Editing an antibody Fv against a bacterial Fido domain protein

The starting design is an antibody Fv that sits across a loop and the neighbouring helices of its target, a bacterial Fido domain-containing protein.

Target sequence: MRFLSLEEVIIIHDDQIERYGGSHGIRDLFLLESAIARLQTTFGGTDLYPSIFLKAAVLAHSLIKNHAFVDGNKRTGTVSMLVFLEINEYKLNISQKKLVEIILKVESGKWSLERFKKTIDINSSKIVK

Starting design: VH: EVQLVESGGGLVQPGGSLRLSCAASGFTFSDLPANWVRQAPGKGLEWVGQIRSKADSYTTHYAESVKGRFTISRDDSKNSLYLQMNSLKTEDTAVYYCARPSYDDFEVKLYWGQGTTVTVSS VL: DIVMTQTPLSLSVTPGQPASISCKSSQSFSGSSEKTNINWVLQKPGQSPQRLIYELRIRDSGVPDRFSGSGSGTDFTLKISRVEAEDVGVYYCMQALKPLTFGQGTKLEIK

In silico complex, binder last:
Amino acid sequence: MRFLSLEEVIIIHDDQIERYGGSHGIRDLFLLESAIARLQTTFGGTDLYPSIFLKAAVLAHSLIKNHAFVDGNKRTGTVSMLVFLEINEYKLNISQKKLVEIILKVESGKWSLERFKKTIDINSSKIVK
Amino acid sequence: EVQLVESGGGLVQPGGSLRLSCAASGFTFSDLPANWVRQAPGKGLEWVGQIRSKADSYTTHYAESVKGRFTISRDDSKNSLYLQMNSLKTEDTAVYYCARPSYDDFEVKLYWGQGTTVTVSS
Amino acid sequence: DIVMTQTPLSLSVTPGQPASISCKSSQSFSGSSEKTNINWVLQKPGQSPQRLIYELRIRDSGVPDRFSGSGSGTDFTLKISRVEAEDVGVYYCMQALKPLTFGQGTKLEIK
């Protein structure tokens, strides 16, 4: 399983700011590192987020809610999730419009982790070579 | 609301056996490991062992002090964790806690039961 | 096994004064993904243990901001900026990277 590095998430953020506007900058580096590292957290040596889809859901949510960037946290969280899925050979098959709606429900607390993870799972397909 | 309730503690003679249970309610996922932790009178916390999820084939790990004598099992359909204790020794006297991570929305919370007391004495 | 060593084992503090508890690990936690496995647990008198700090420095829900965690490598610290009577109990550092291990505990009392 492949994970995004701190540098890769920053590149994604900076690209999203360049394309769609907003202010550059990291508000809290430790919260950014925490959001990225959370996917690999264990308890007694056992992975707390064992599935790719669970990790994808948590990555998006943590980047959004930790508010580690000055601007573009939603966009960065969403794109980082999509890239994480793709580097692990999954493609999310949801329209951009529907994905924005889902992300807003996750941000507002209307969707649970289980619902978000299940939606990612059902709508993802393995990338065939 | 997540709740963990241990039961099955009691007084037992050295060499005896006892079975502890931990019933869980309010859990969102069964994919997470479950642990037993004990605390001897006046002492600190000591990990006893862990059972992993169904996805990890329910593999178990034990502290060296209990290996071969204690067996952890779980029944995900009943949301329950078990500790079978055989060949008990006086040093096994402790309060036994189940300790389980659980998803509470997007956070992982660590839950502890109230504990059940095991006394191994002649 | 990763050994966690706490100091001091006992603290007696006047209310309003700071307190600091040290935890040293037998193994280095150098990466960000390793440090997220450092936790602090509080056991108040007559109660079950409860998590206080996770991911090295994140306070659990309902934990006052006078509690802070820090550290790197083998050295970790829990600080209480101003001790209050409700803070009485035994504090344990805990690592979750490998099979769980706890420090010996630090008993905090009010002078």

Both antibody chains gather around target Phe43 and hydrogen-bond to the loop that carries it. Heavy-chain CDR-H3 covers a largely hydrophobic surface including target Leu48, Tyr49 and Leu113, while light-chain CDR-L2 lies along the helix bearing target Phe30, Ser34 and Arg38.

All structures and outcomes here are computed predictions, untested by experiment. Residues are numbered sequentially along each chain, and each variant is built on and compared with the template, the best design so far.

1. What does heavy-chain Glu107Gln do? It is predicted to be tolerated, with no real gain, so the template stays. This CDR-H3 glutamate has no lasting contact, whereas glutamine rests against target Arg38, and heavy-chain Val108 gains a backbone hydrogen bond to target Tyr49. Added contacts need not make a better design.

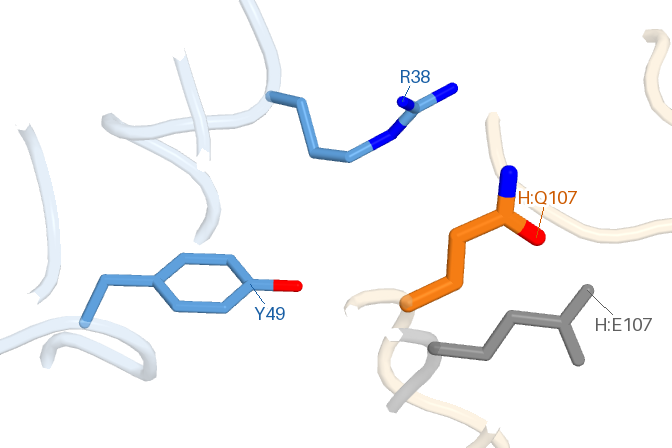
Heavy-chain Glu107Gln near target Arg38 and Tyr49, with the old side chain gray, the new one orange and target residues blue. Each close-up shows one of several predicted models, with close polar atoms joined by dashes; the text counts only contacts that most of the models share.

2. How does heavy-chain Asp105Ile/light-chain Pro99Arg fare? The modelled interface deteriorates sharply, and the pair is dropped. In the template, the aspartate grazes target Trp111, Ser112 and Leu113, and the proline grazes target Gly44 and Gly45. The variant cannot be placed reliably on the target, so there are no new contacts to show which edit is responsible.

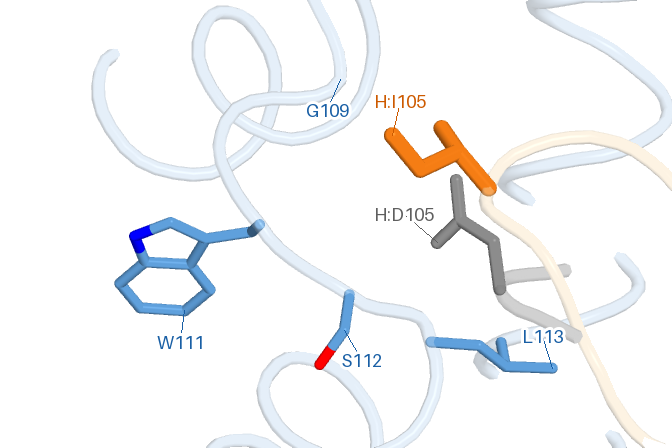
Heavy-chain Asp105Ile beside target Trp111, Ser112 and Leu113.

3. What about heavy-chain Asp105Gly/Glu107Gln? The modelled interface improves, and this variant becomes the template. Glycine keeps only a faint contact with target Leu113, and glutamine brushes target Arg38 and Tyr49. Since the glutamine alone is neutral, the glycine probably makes the difference, perhaps by letting CDR-H3 bend more easily against the target.

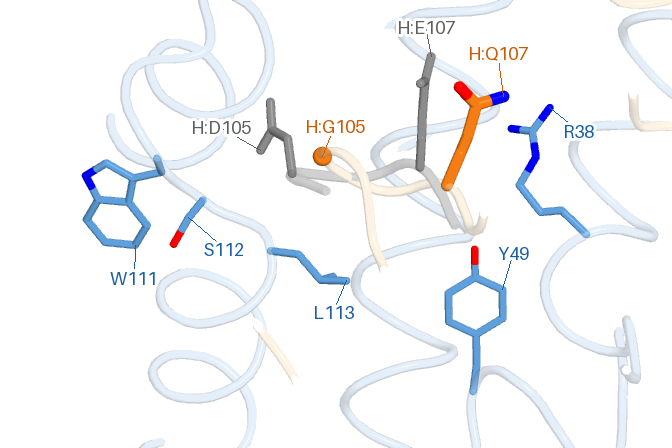
Heavy-chain Asp105Gly/Glu107Gln with target Arg38, Tyr49 and Leu113.

4. What follows from heavy-chain Phe106Asn/light-chain Arg57Gly? The pair is predicted to be damaging and is not kept. The phenylalanine nestles among target His61, Val106, Ser112, Leu113 and Phe116, while asparagine only skims Ser112 and Leu113. Glycine gives up most of the arginine's contact with target Phe30. Either loss of packing could outweigh a new backbone hydrogen bond between heavy-chain Gly105 and target Leu113.

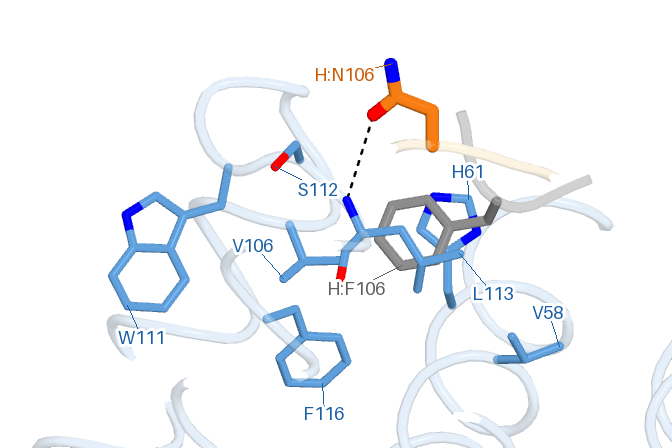
Heavy-chain Phe106Asn among target His61, Val106, Ser112, Leu113 and Phe116.

5. Where does heavy-chain Gly105Val/light-chain Ser32Asn lead? To a large deterioration of the modelled interface, so the template stands. The serine lies lightly against target Glu33 and Ala37, as the glycine does against target Leu113, but the variant has no dependable placement. As with isoleucine, a side chain branching close to the backbone may suit heavy-chain position 105 poorly, though neither edit is tested alone.

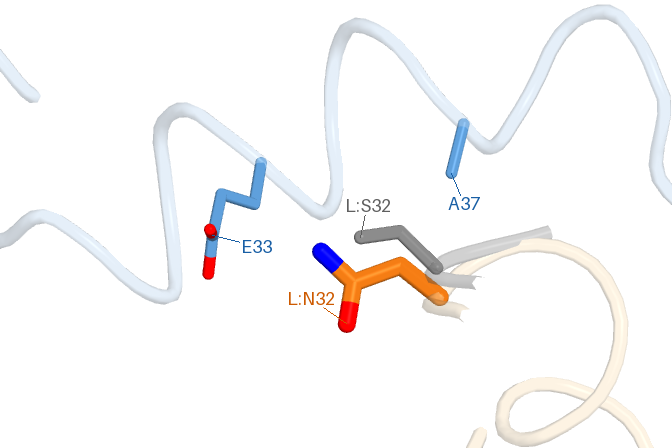
Light-chain Ser32Asn near target Glu33 and Ala37.

6. What is the effect of light-chain Thr36Glu/Arg57Val? It is predicted to be severely damaging and is set aside. Glutamate keeps the threonine's hydrogen bond to target Thr41 and adds one to target Ser34, but loses the packing against target Ala37. Valine no longer holds target Phe30. Light-chain Glu55 also loses its bond to Ser34 and its packing against target Arg38, possibly because the two glutamates compete.

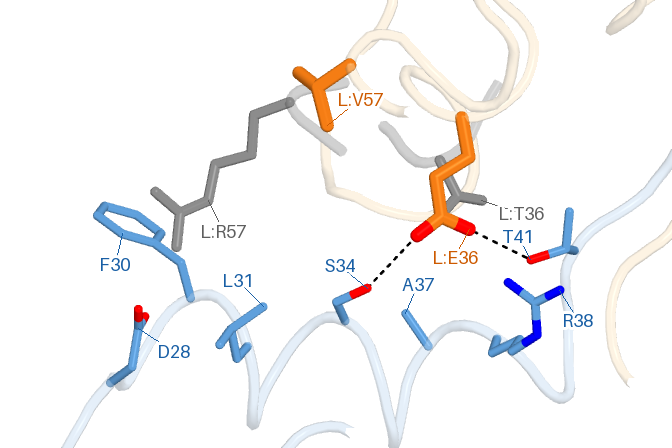
Light-chain Thr36Glu/Arg57Val with target Phe30, Ser34, Ala37, Arg38 and Thr41.

7. How does heavy-chain Asp56Thr/light-chain Pro99Arg compare? The modelled interface is about the same, and the template is retained. Threonine loses the aspartate's slight contact with target Thr46, while arginine, much like proline, only brushes the target loop at Gly44 and Gly45. That the arginine is tolerated here points to heavy-chain Asp105Ile as the likelier problem in variant 2.

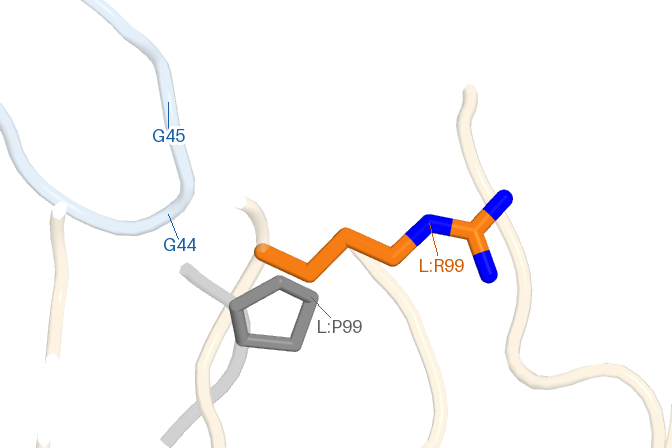
Light-chain Pro99Arg beside target Gly44 and Gly45.

8. What happens with heavy-chain Asp56Glu? This edit is predicted to be advantageous and joins the template. Both acids make only glancing contact with target Thr46, so the contacts do not explain the gain. Glutamate's extra reach may help, since it hydrogen-bonds to that threonine in some later models.

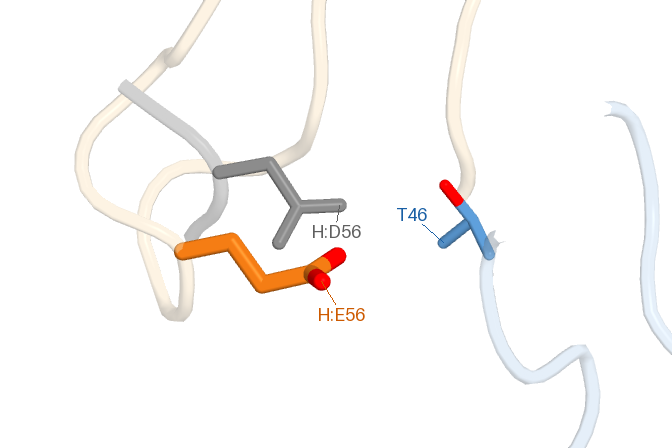
Heavy-chain Asp56Glu near target Thr46.

9. Does light-chain Lys35Leu change anything? Yes, the modelled interface deteriorates, and the template stays as it is. The edit exchanges a positive charge in CDR-L1 for a hydrophobic side chain, but neither residue has a persistent target contact, leaving the cause unclear.

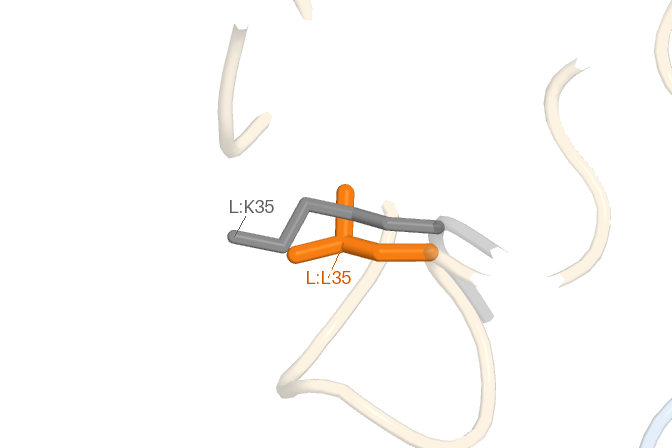
Light-chain Lys35Leu, with no target residue close enough to draw.

10. What comes of heavy-chain Phe106Ile? The edit is predicted to be very damaging and is discarded. Isoleucine still meets target His61, but trades target Val106, Ser112, Leu113 and Phe116 for Arg38, Ser62 and a backbone hydrogen bond to Tyr49. Hydrogen bonds from heavy-chain CDR-H2 to the target loop also rearrange. Hydrophobicity alone seems insufficient here, and the broad aromatic ring probably fits better.

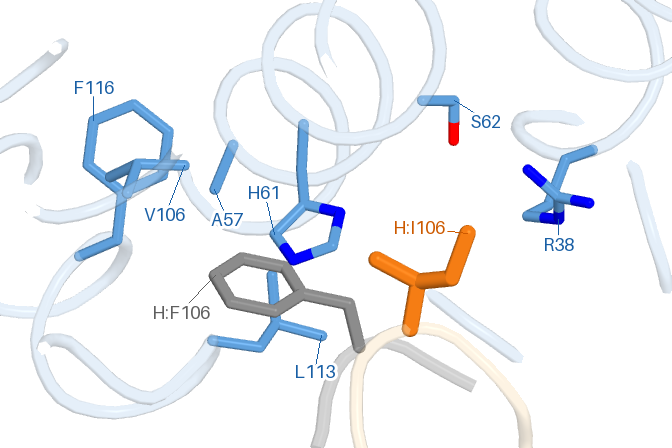
Heavy-chain Phe106Ile among target Arg38, His61, Ser62, Leu113 and Phe116.

11. How does light-chain Lys35Leu/Ile58Leu turn out? The modelled interface improves, and both edits enter the template. Position 35 still makes no lasting contact, and either side chain at 58 just skims target Ser34 and Arg38. Because Lys35Leu alone is damaging, the gain probably comes from Ile58Leu or the combination. These contacts do not say why, although later models set light-chain Leu58 against target Phe30.

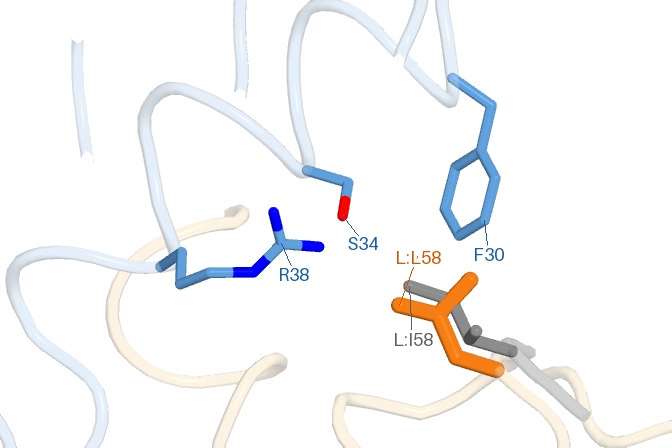
Light-chain Ile58Leu with target Phe30, Ser34 and Arg38.

12. What does light-chain Ala96Thr do? It is predicted to be advantageous and is carried forward. Threonine preserves the alanine's packing against target Phe43 and its backbone hydrogen bonds to target Thr42, Gly44 and Gly45. Its hydroxyl adds a bond to the backbone of Thr42, which plausibly outweighs the lost contact between light-chain Leu100 and target Gly44.

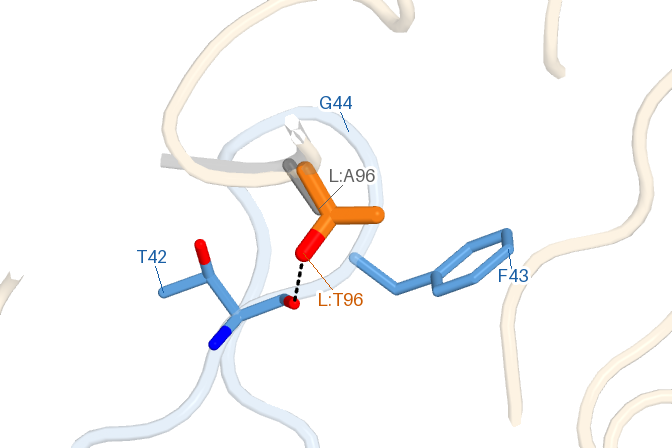
Light-chain Ala96Thr beside target Thr42, Phe43 and Gly44.

13. And light-chain Asn37Leu? The modelled interface deteriorates, so asparagine stays. Its amide hydrogen-bonds to both the backbone and side chain of target Thr42, whereas the similarly sized leucine merely rests against target Thr41 and Thr42. Nonpolar packing appears to be a poor substitute on this polar stretch of loop.

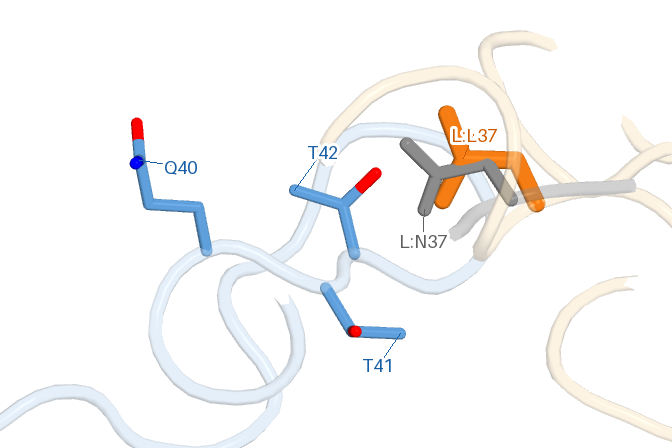
Light-chain Asn37Leu near target Gln40, Thr41 and Thr42.

14. What results from light-chain Leu100Pro? It is predicted to be tolerated, leaving the template unchanged. Proline keeps the leucine's contact with target Phe43 and adds target Gly44. Meanwhile light-chain Leu58 leaves target Phe30, and light-chain Thr96 loses its backbone bond to target Gly45, so gains and losses may cancel.

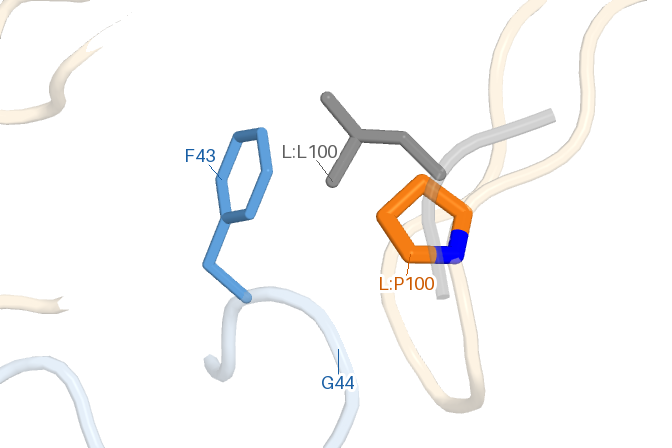
Light-chain Leu100Pro with target Phe43 and Gly44.

15. How does heavy-chain Gly105Phe/Phe106Ile fare? The modelled interface deteriorates greatly, and neither edit is kept. Unlike glycine, the new ring lies against target His61 and Ser112. Isoleucine contacts target Tyr49, His61, Ser62 and Leu113, but neither residue takes over target Val106 or Phe116. Heavy-chain Gln50 also loses its bond to target Phe43, and some packing against target Leu48 and Arg38 disappears. A ring one position earlier apparently cannot replace the original.

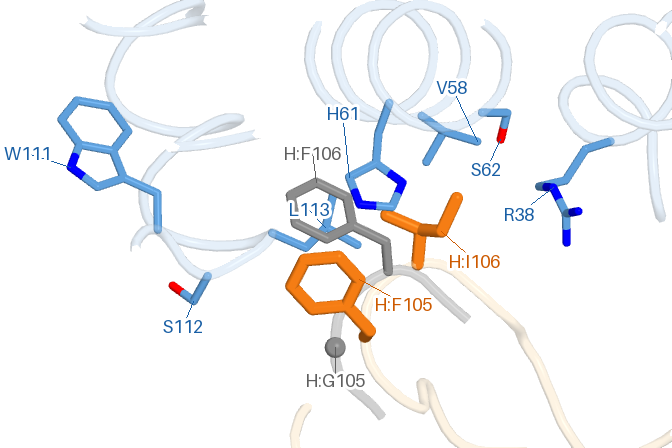
Heavy-chain Gly105Phe/Phe106Ile among target His61, Ser62, Ser112 and Leu113.

16. What about light-chain Ser33Asn/Leu58Phe? The pair is predicted to be damaging, and the template holds. Asparagine turns the serine's packing against target Gln40 into a hydrogen bond, and phenylalanine extends the leucine's contact with target Phe30 to Leu31 and Ser34. These richer contacts do not explain the decline, and neither edit can be singled out.

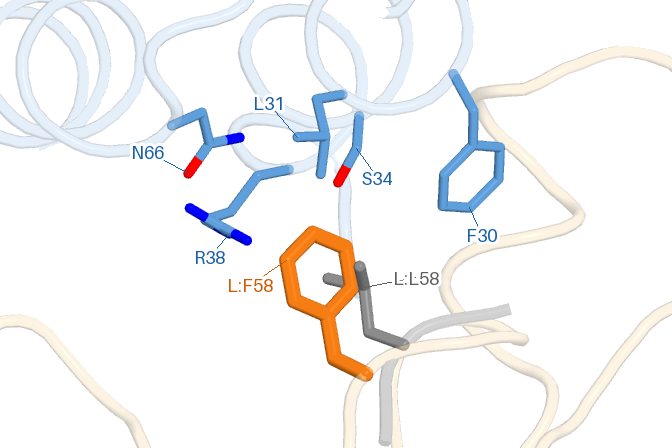
Light-chain Leu58Phe beside target Phe30, Leu31 and Ser34.

17. What happens with heavy-chain Pro33His/Gln50Thr? The modelled interface deteriorates markedly, and the pair is rejected. Histidine keeps the proline's packing against target Phe43 and Thr46 and hydrogen-bonds to the Phe43 backbone, while the shorter threonine loses the glutamine's bond to that backbone. The replacement bond may be inferior, or proline's rigidity may matter, but this variant cannot separate the two.

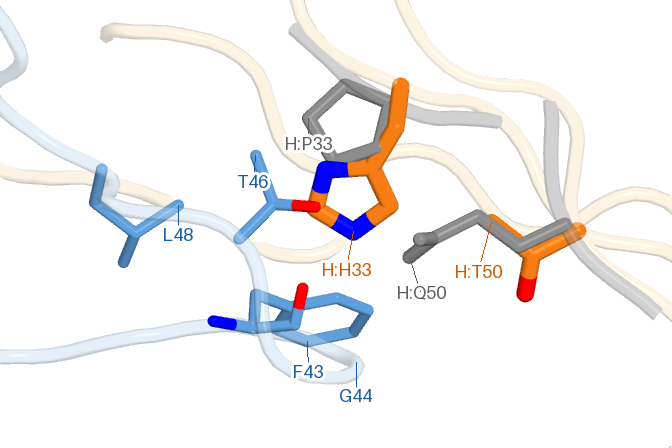
Heavy-chain Pro33His/Gln50Thr with target Phe43, Gly44, Thr46 and Leu48.

The best design overall is variant 12, which carries heavy-chain Asp56Glu/Asp105Gly/Glu107Gln and light-chain Lys35Leu/Ile58Leu/Ala96Thr. Its interface is modelled with confidence and is greatly improved over the start.

Final design: VH: EVQLVESGGGLVQPGGSLRLSCAASGFTFSDLPANWVRQAPGKGLEWVGQIRSKAESYTTHYAESVKGRFTISRDDSKNSLYLQMNSLKTEDTAVYYCARPSYDGFQVKLYWGQGTTVTVSS VL: DIVMTQTPLSLSVTPGQPASISCKSSQSFSGSSELTNINWVLQKPGQSPQRLIYELRLRDSGVPDRFSGSGSGTDFTLKISRVEAEDVGVYYCMQTLKPLTFGQGTKLEIK

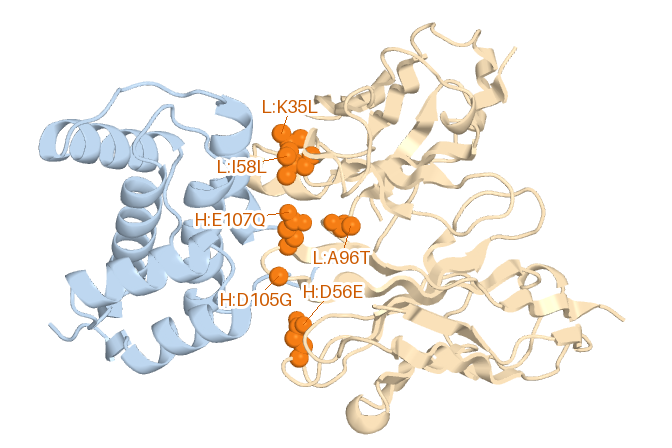
The whole final complex, with the target pale blue, the binder pale orange and side chains that differ from the start as orange spheres.

What does this target want from a binder? Along the target loop from Thr41 to Thr46, the predictions favor hydrogen-bonding side chains: light-chain Thr36, Asn37 and Thr96, and heavy-chain Gln50, Arg52 and Glu56. Single edits support Asn37, Thr96 and Glu56 most directly. Target Phe43 stays enclosed by heavy-chain Pro33, Asn35, Pro101 and Leu110, together with leucine or proline at light-chain position 100.

On the hydrophobic surface around target Leu113, the predictions favor aromatic heavy-chain Phe106, with glycine just before it and the unedited Tyr103 nearby. Along the target helix, they favor keeping light-chain Glu55 paired with target Ser34 and Arg38, and light-chain Arg57 and Leu58 against target Phe30.

They argue against removing the ring at heavy-chain position 106 or making light-chain position 37 nonpolar. Less certainly, because the evidence comes from paired edits, they also disfavor bulky or branched hydrophobic residues at heavy-chain position 105 and shorter replacements for heavy-chain Gln50 or light-chain Arg57.